The target is Ribonuclease D from Haemophilus influenzae.

Target sequence: MIKECQNPPHFRVIADNAALLEVCNLAQQKSAVALDTEFMRVSTYFPKLGLIQLYDGERVSLIDPLAITDFSPFIALLANPKVLKSLTFL

Starting nanobody, numbered sequentially rather than by an antibody scheme: QVQLVETGGGLVQAGGSLRLSCAASGSIFSVDFLGWFRQAPGKEREFVATIRLGTGSLYYADSVKGRFTISRDNGKNMVYLQMHSLKPEDTAIYYCAAIDLGLRGGGPITVYWGQGTQVTVSS

Structure prediction before any mutation:
Amino acid sequence: MIKECQNPPHFRVIADNAALLEVCNLAQQKSAVALDTEFMRVSTYFPKLGLIQLYDGERVSLIDPLAITDFSPFIALLANPKVLKSLTFL
Amino acid sequence: QVQLVETGGGLVQAGGSLRLSCAASGSIFSVDFLGWFRQAPGKEREFVATIRLGTGSLYYADSVKGRFTISRDNGKNMVYLQMHSLKPEDTAIYYCAAIDLGLRGGGPITVYWGQGTQVTVSS
């Protein structure tokens, strides 16, 4: 039985360039990743912002595009043909 | 839909220069990045340079830093790749690309591609 998480411990927020680099480097070692967008609809702490959801088979990362100033690791992930990008979040 | 049309490719001697242009049209308001990728014969397509449209931030592949400059014309939805100090290994089909992260409408992450323009650098 899969236990359902009620609040943010199942997601890791990626809100700086170093964290993005680490997540994207790990994701590039996988054969496939899932990518999607998520609007935050639930809390006054998270107004309606679009986040990039990245699932690398082990961890879900929520990338905050407003907090990132260097997207080059993410662009490299998108360009890497050895990593299949599923545009449907599982 | 986003349409991308590249121009400016051609044959150039090593050490020479070329300027590529890309005209973007269509549903461009949701596009987050515009830029360039390339594919050499027998190789996989690789990142060259992009602009983040919301901030103007520029990103370059290590192999082209200091030799290539990406820029845009805000009024005409044009993106340019100025290439200097060209080497035979820069020979490739260069593709303009638009990346929509889906942040405005919750749609899928989408990459739009142009048809490509050939750059050939002779030794």

Every structure and every effect on binding described here comes from computational prediction, not from measurement.

The first candidate changes the binder's serine 57 to aspartate, at a CDR2 position that only grazes target Thr69. With this replacement, the predicted affinity for the target rises, and the candidate becomes the template. Asp57 still only grazes Thr69, but binder Glu44 gains a salt bridge to target Lys82, and contact with target Leu78 passes from binder Ile99 to Ile109, which leaves target Leu35. The benefit may come from the added charge or from this resettling.

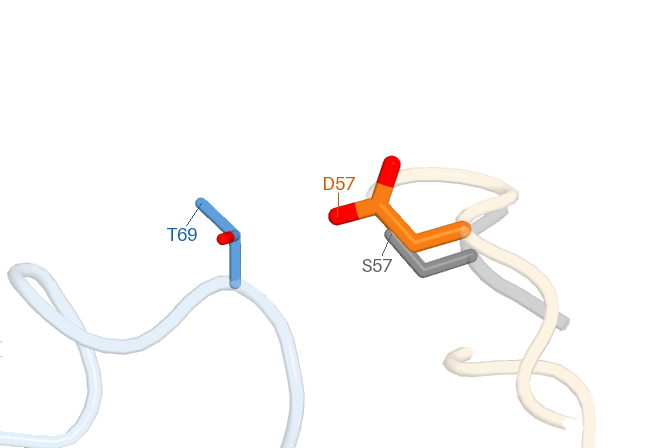
Serine 57 to aspartate beside target Thr69, with the old side chain gray, the new one orange and the target blue. Throughout, dashed lines are the polar contacts of just the one model drawn; the discussion ignores those that don't recur across predictions.

The next candidate changes glycine 107 to arginine in CDR3, where the glycine brushes target Thr37. The variant shows poorer predicted binding and is set aside. The model cannot place it confidently, perhaps because the loop needs glycine's flexibility or small size.

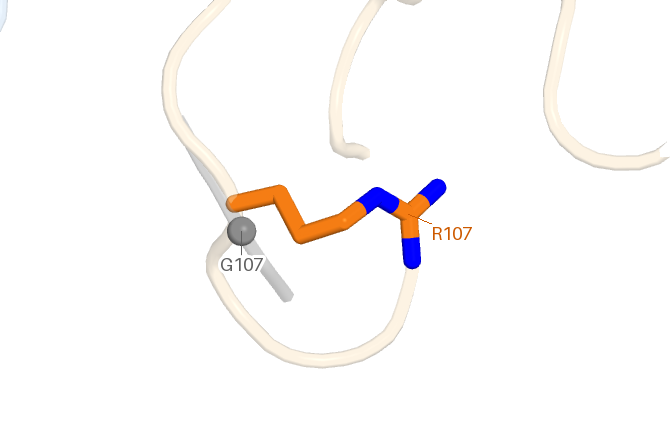
Glycine 107 to arginine, with no target residue close enough to draw.

Phenylalanine 33 to histidine is paired with glycine 107 to asparagine. Phe33, in CDR1, rests against target Phe71 and Ile75. Under the pair, predicted binding is worse, with no dependable pose. A more polar ring may suit that hydrophobic patch poorly, but the lost glycine could equally be responsible.

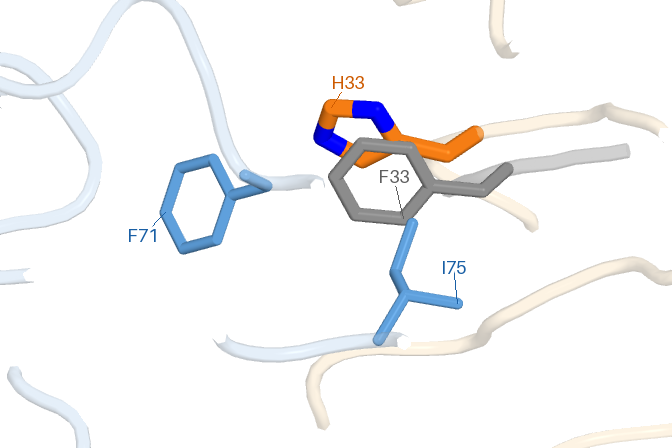
Phenylalanine 33 to histidine, with target Phe71 and Ile75.

Phenylalanine 29 to serine alters a CDR1 residue with no lasting target contact. Predicted binding stays about where it was, and the template keeps Phe29. The serine makes no steady contact either, which probably explains why so different a side chain is tolerated.

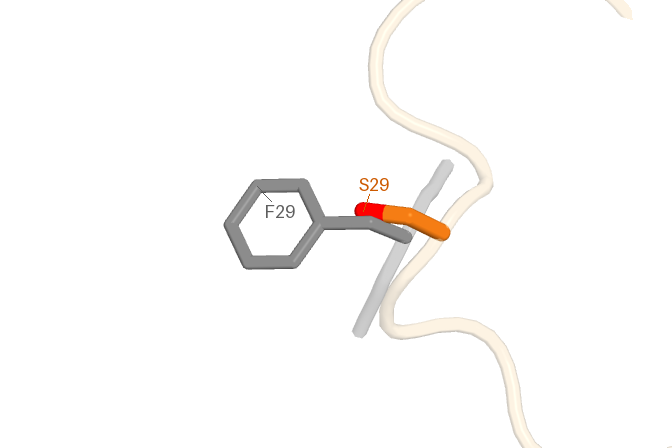
Phenylalanine 29 to serine, with no target residue near enough to show.

Arginine 52 to serine comes with leucine 101 to glutamine. Arg52, in CDR2, hydrogen-bonds to the backbone of target Pro65 and Ile68 and lies against Phe71. Leu101, in CDR3, packs against target Ile52 and Phe74, while its backbone hydrogen-bonds to Thr37. As a result of the two replacements, predicted affinity decreases sharply, and the pose becomes uncertain. Serine lacks arginine's reach and glutamine brings polarity to a greasy site, so either could be the cause.

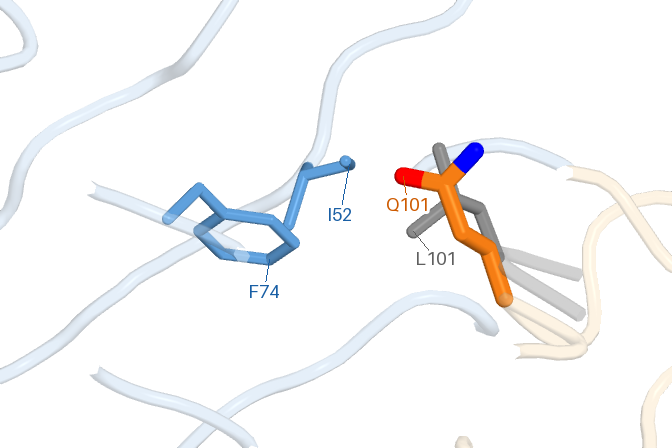
Leucine 101 to glutamine, with target Ile52 and Phe74.

Another candidate changes only leucine 101 to aspartate, at that same contact with target Ile52 and Phe74. Introduce it and the prediction is a steep decline in binding, with no reliable placement. A charged group is costly to bury among hydrocarbons, so the hydrophobic packing of Leu101 likely matters in its own right.

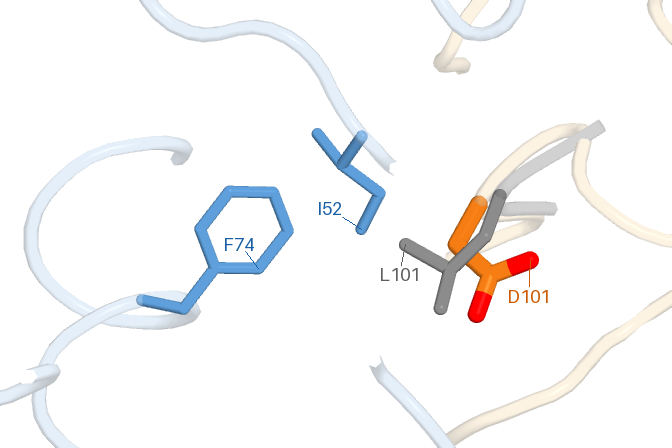
Leucine 101 to aspartate, with target Ile52 and Phe74.

Threonine 50 to methionine, at a CDR2 contact with target Ile75, is combined with leucine 101 to tyrosine. With both, predicted affinity falls a long way, and no trustworthy pose emerges. Each new side chain is larger and may crowd the interface, though their effects cannot be separated.

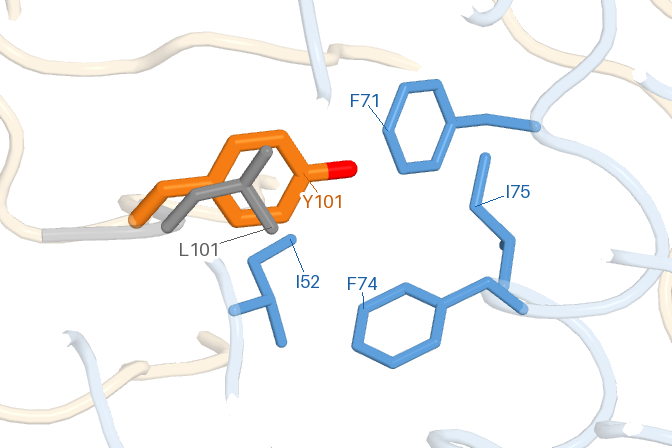
Leucine 101 to tyrosine, laid onto the template's pose, with target Ile52, Phe71, Phe74 and Ile75.

The following candidate makes two CDR3 replacements, glycine 106 to aspartate and isoleucine 109 to valine. Gly106 skims target Phe39, and Ile109 leans on target Leu78. This variant shows poorer predicted binding and cannot be positioned with confidence. A charge near an aromatic ring, a stiffer loop or a shortened hydrophobic contact could each account for that.

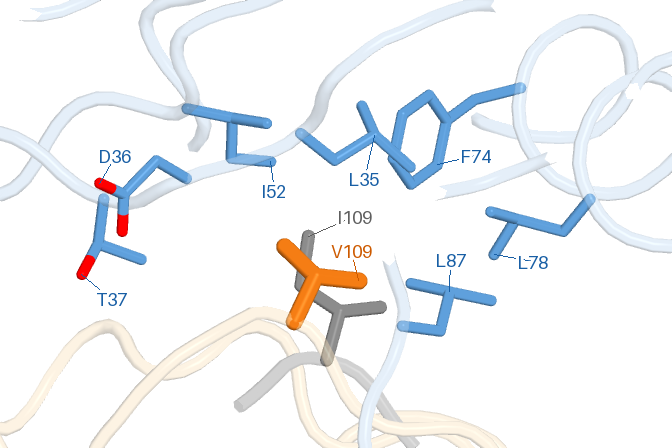
Isoleucine 109 to valine, with target residues including Leu35, Leu78 and Leu87.

Arginine 52 to isoleucine is tried alone, at the position that bonds to the backbone of target Pro65 and Ile68. Under this replacement, predicted binding is much worse, and the pose is unresolved. Isoleucine's side chain, like serine's, is short, and it cannot donate hydrogen bonds at all, suggesting that arginine's long polar reach anchors CDR2.

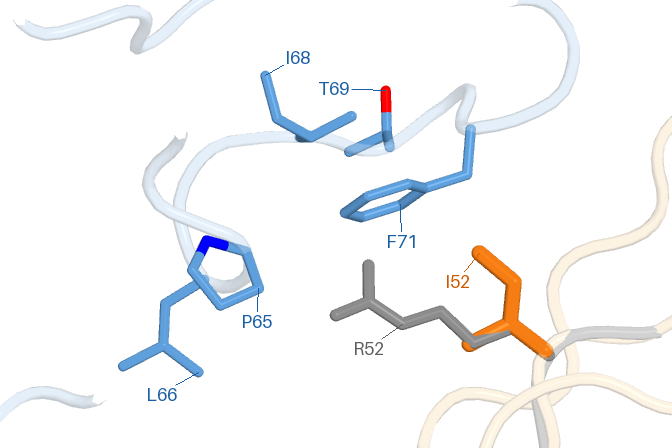
Arginine 52 to isoleucine, overlaid on the template's pose, with target Pro65, Ile68 and Phe71.

Phenylalanine 33 to tryptophan enlarges the ring that meets target Phe71 and Ile75. What happens to predicted binding is that it goes down heavily, leaving no convincing pose. The site may be too snug for a double ring. The template still differs from the start only by Asp57.

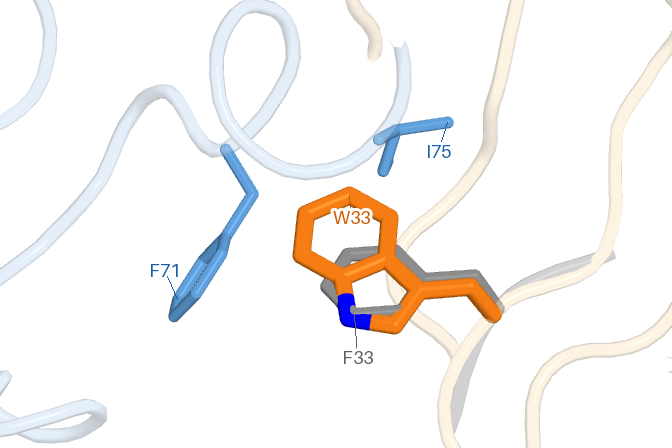
Phenylalanine 33 to tryptophan, overlaid on the template's pose, with target Phe71 and Ile75.

Aspartate 57 to asparagine revisits the light contact with target Thr69. As a result, predicted affinity decreases and the placement is doubtful. Asparagine has nearly the same shape but is neutral, which points to the negative charge as the useful feature, although no charged partner is evident.

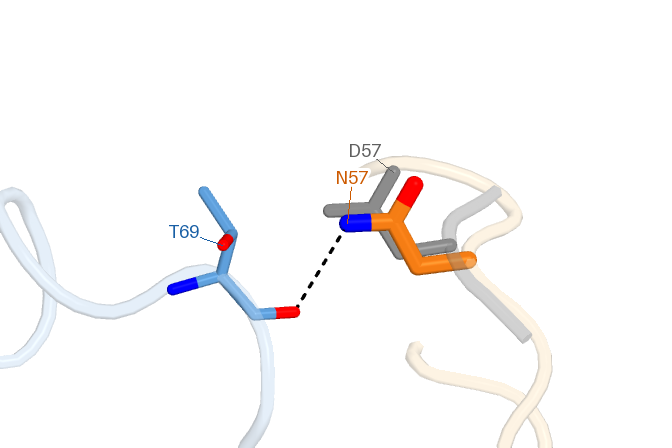
Aspartate 57 to asparagine, with target Thr69.

Leucine 58 to isoleucine accompanies valine 111 to isoleucine. Leu58, in CDR2, has no steady target contact, while Val111, in CDR3, touches target Leu78. Introduce both and the prediction is a large improvement in binding, so this becomes the template. Ile111 now meets target Ala79, Ile58 stays out of steady contact, and binder Tyr59 loses its hydrogen bond to the backbone of target Thr69. The longer side chain at 111 may cover the target helix better, but Ile58 could contribute by shaping CDR2, and neither is tested alone.

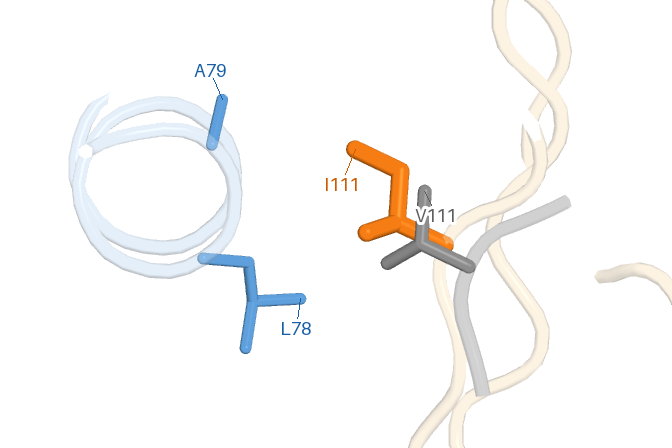
Valine 111 to isoleucine, with target Leu78 and Ala79.

Aspartate 57 to alanine is joined by arginine 104 to glycine. In this template Asp57 sits against target Thr69, and Arg104, in CDR3, has no consistent partner. With these replacements, predicted affinity falls sharply. Ala57 scarcely reaches Thr69 and Gly104 makes no steady contact, although binder Tyr59 regains its bond to the Thr69 backbone. Losing the aspartate may hurt, as may loosening CDR3.

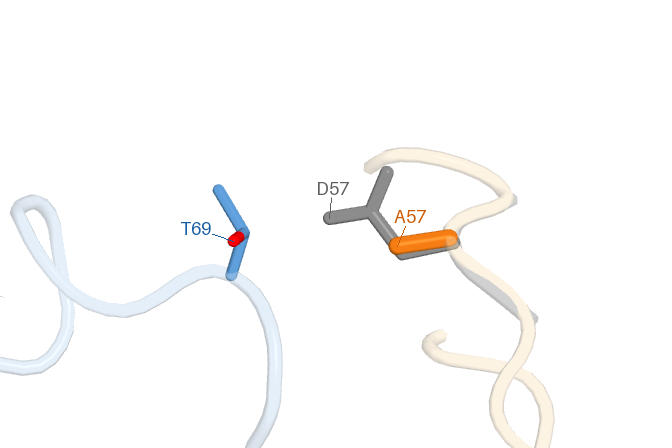
Aspartate 57 to alanine, with target Thr69.

Glycine 102 to leucine adds a side chain where CDR3 passes lightly over target Thr37 and Phe39. The variant shows far poorer predicted binding. Leucine makes no firmer contact, and binder Leu103 loses touch with target Gly50. The loop may need a backbone shape that glycine adopts more easily.

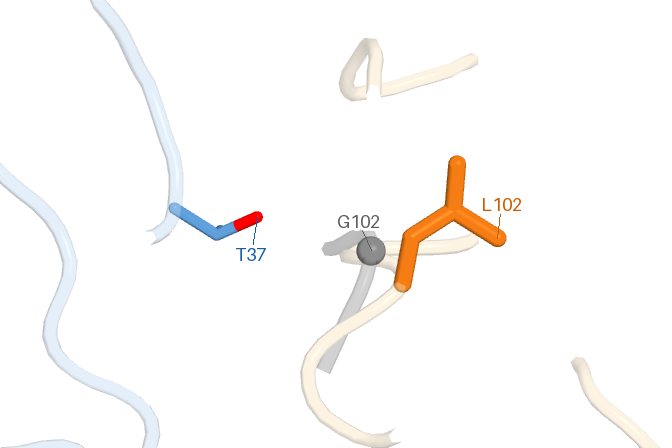
Glycine 102 to leucine, with target Thr37.

Aspartate 57 to serine restores the starting residue at the contact with target Thr69. Under this reversion, predicted binding is worse, and the template keeps Asp57. Serine only brushes Thr69, and the result again fits a preference for negative charge here.

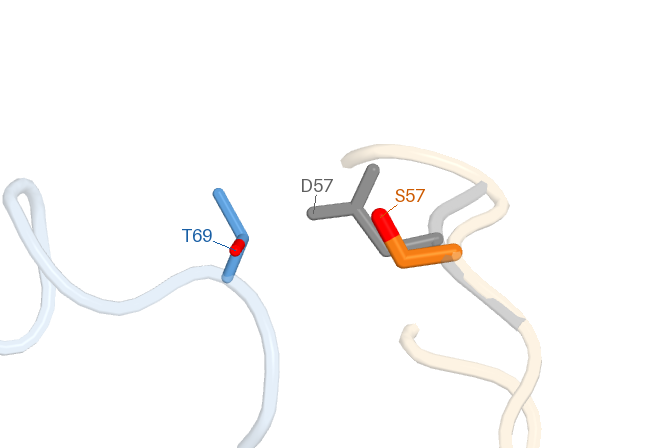
Aspartate 57 to serine, with target Thr69.

Tyrosine 59 to asparagine replaces a CDR2 residue that hydrogen-bonds to target Thr69 and lies across Thr69 and Asp70. Predicted binding goes up, and this candidate becomes the template. Asn59 bonds to the Thr69 backbone and keeps the Asp70 contact, while binder Leu103 shifts from target Gly50 to Ile52. A compact amide may suit this polar loop better than a bulky ring.

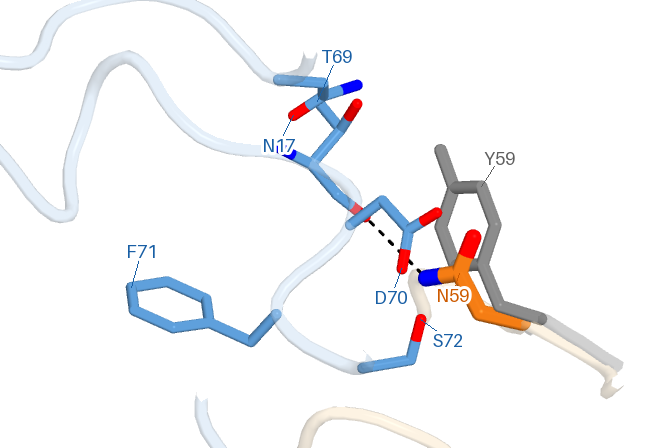
Tyrosine 59 to asparagine, with target residues including Thr69, Asp70 and Ser72.

Phenylalanine 33 to tryptophan is tried on this template, again at the contact with target Phe71 and Ile75. As a result, predicted affinity decreases, and Phe33 stays. Tryptophan keeps both contacts, but binder Arg52 and Leu101 lose target Phe71, and binder Leu103 slips from target Ile52 back to Gly50. The larger ring seems to displace its neighbors, consistent with the earlier tryptophan result.

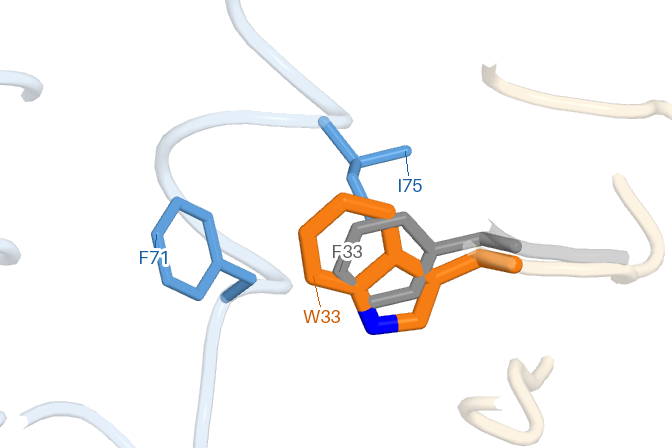
Phenylalanine 33 to tryptophan, with target Phe71 and Ile75.

The best design overall carries serine 57 to aspartate, leucine 58 to isoleucine, tyrosine 59 to asparagine and valine 111 to isoleucine. It is predicted to bind far better than the start, with a confidently modelled interface.

Final sequence: QVQLVETGGGLVQAGGSLRLSCAASGSIFSVDFLGWFRQAPGKEREFVATIRLGTGDINYADSVKGRFTISRDNGKNMVYLQMHSLKPEDTAIYYCAAIDLGLRGGGPITIYWGQGTQVTVSS

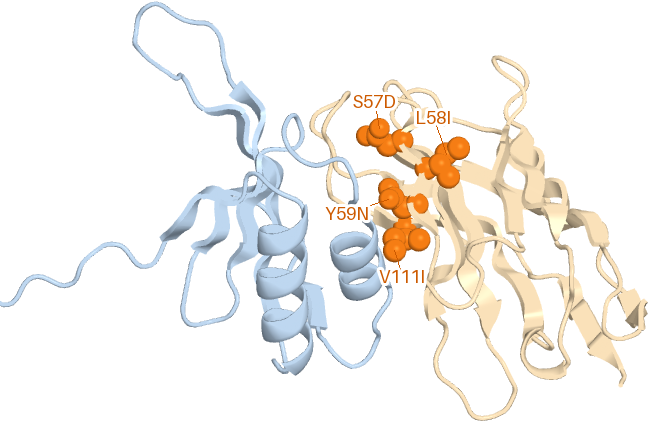
The final complex, with the target pale blue, the binder pale orange and the side chains that differ from the start as orange spheres.

The predictions favor a closely fitted hydrophobic core. On the binder, that means phenylalanine at 33 against target Phe71 and Ile75, and leucine at 101 against target Ile52, Phe71 and Phe74. Binder Leu103, Ile109 and Ile111 extend the aliphatic surface, with Ile111 over target Leu78 and Ala79, and Ile58 is best kept alongside Ile111 because their gain came jointly. Framework Phe37, Phe47 and Trp113 also cover the target helix, and Glu44 pairs with target Lys82, though none of these is varied.

Along the target loop from Pro65 to Asp70, the predictions favor polar binder residues: arginine at 52 and asparagine at 59 for backbone hydrogen bonds, and aspartate at 57. They disfavor a larger ring at 33, a charge at 101, a short side chain at 52, a neutral residue at 57, and bulky replacements for the CDR3 glycines at 102 and 107.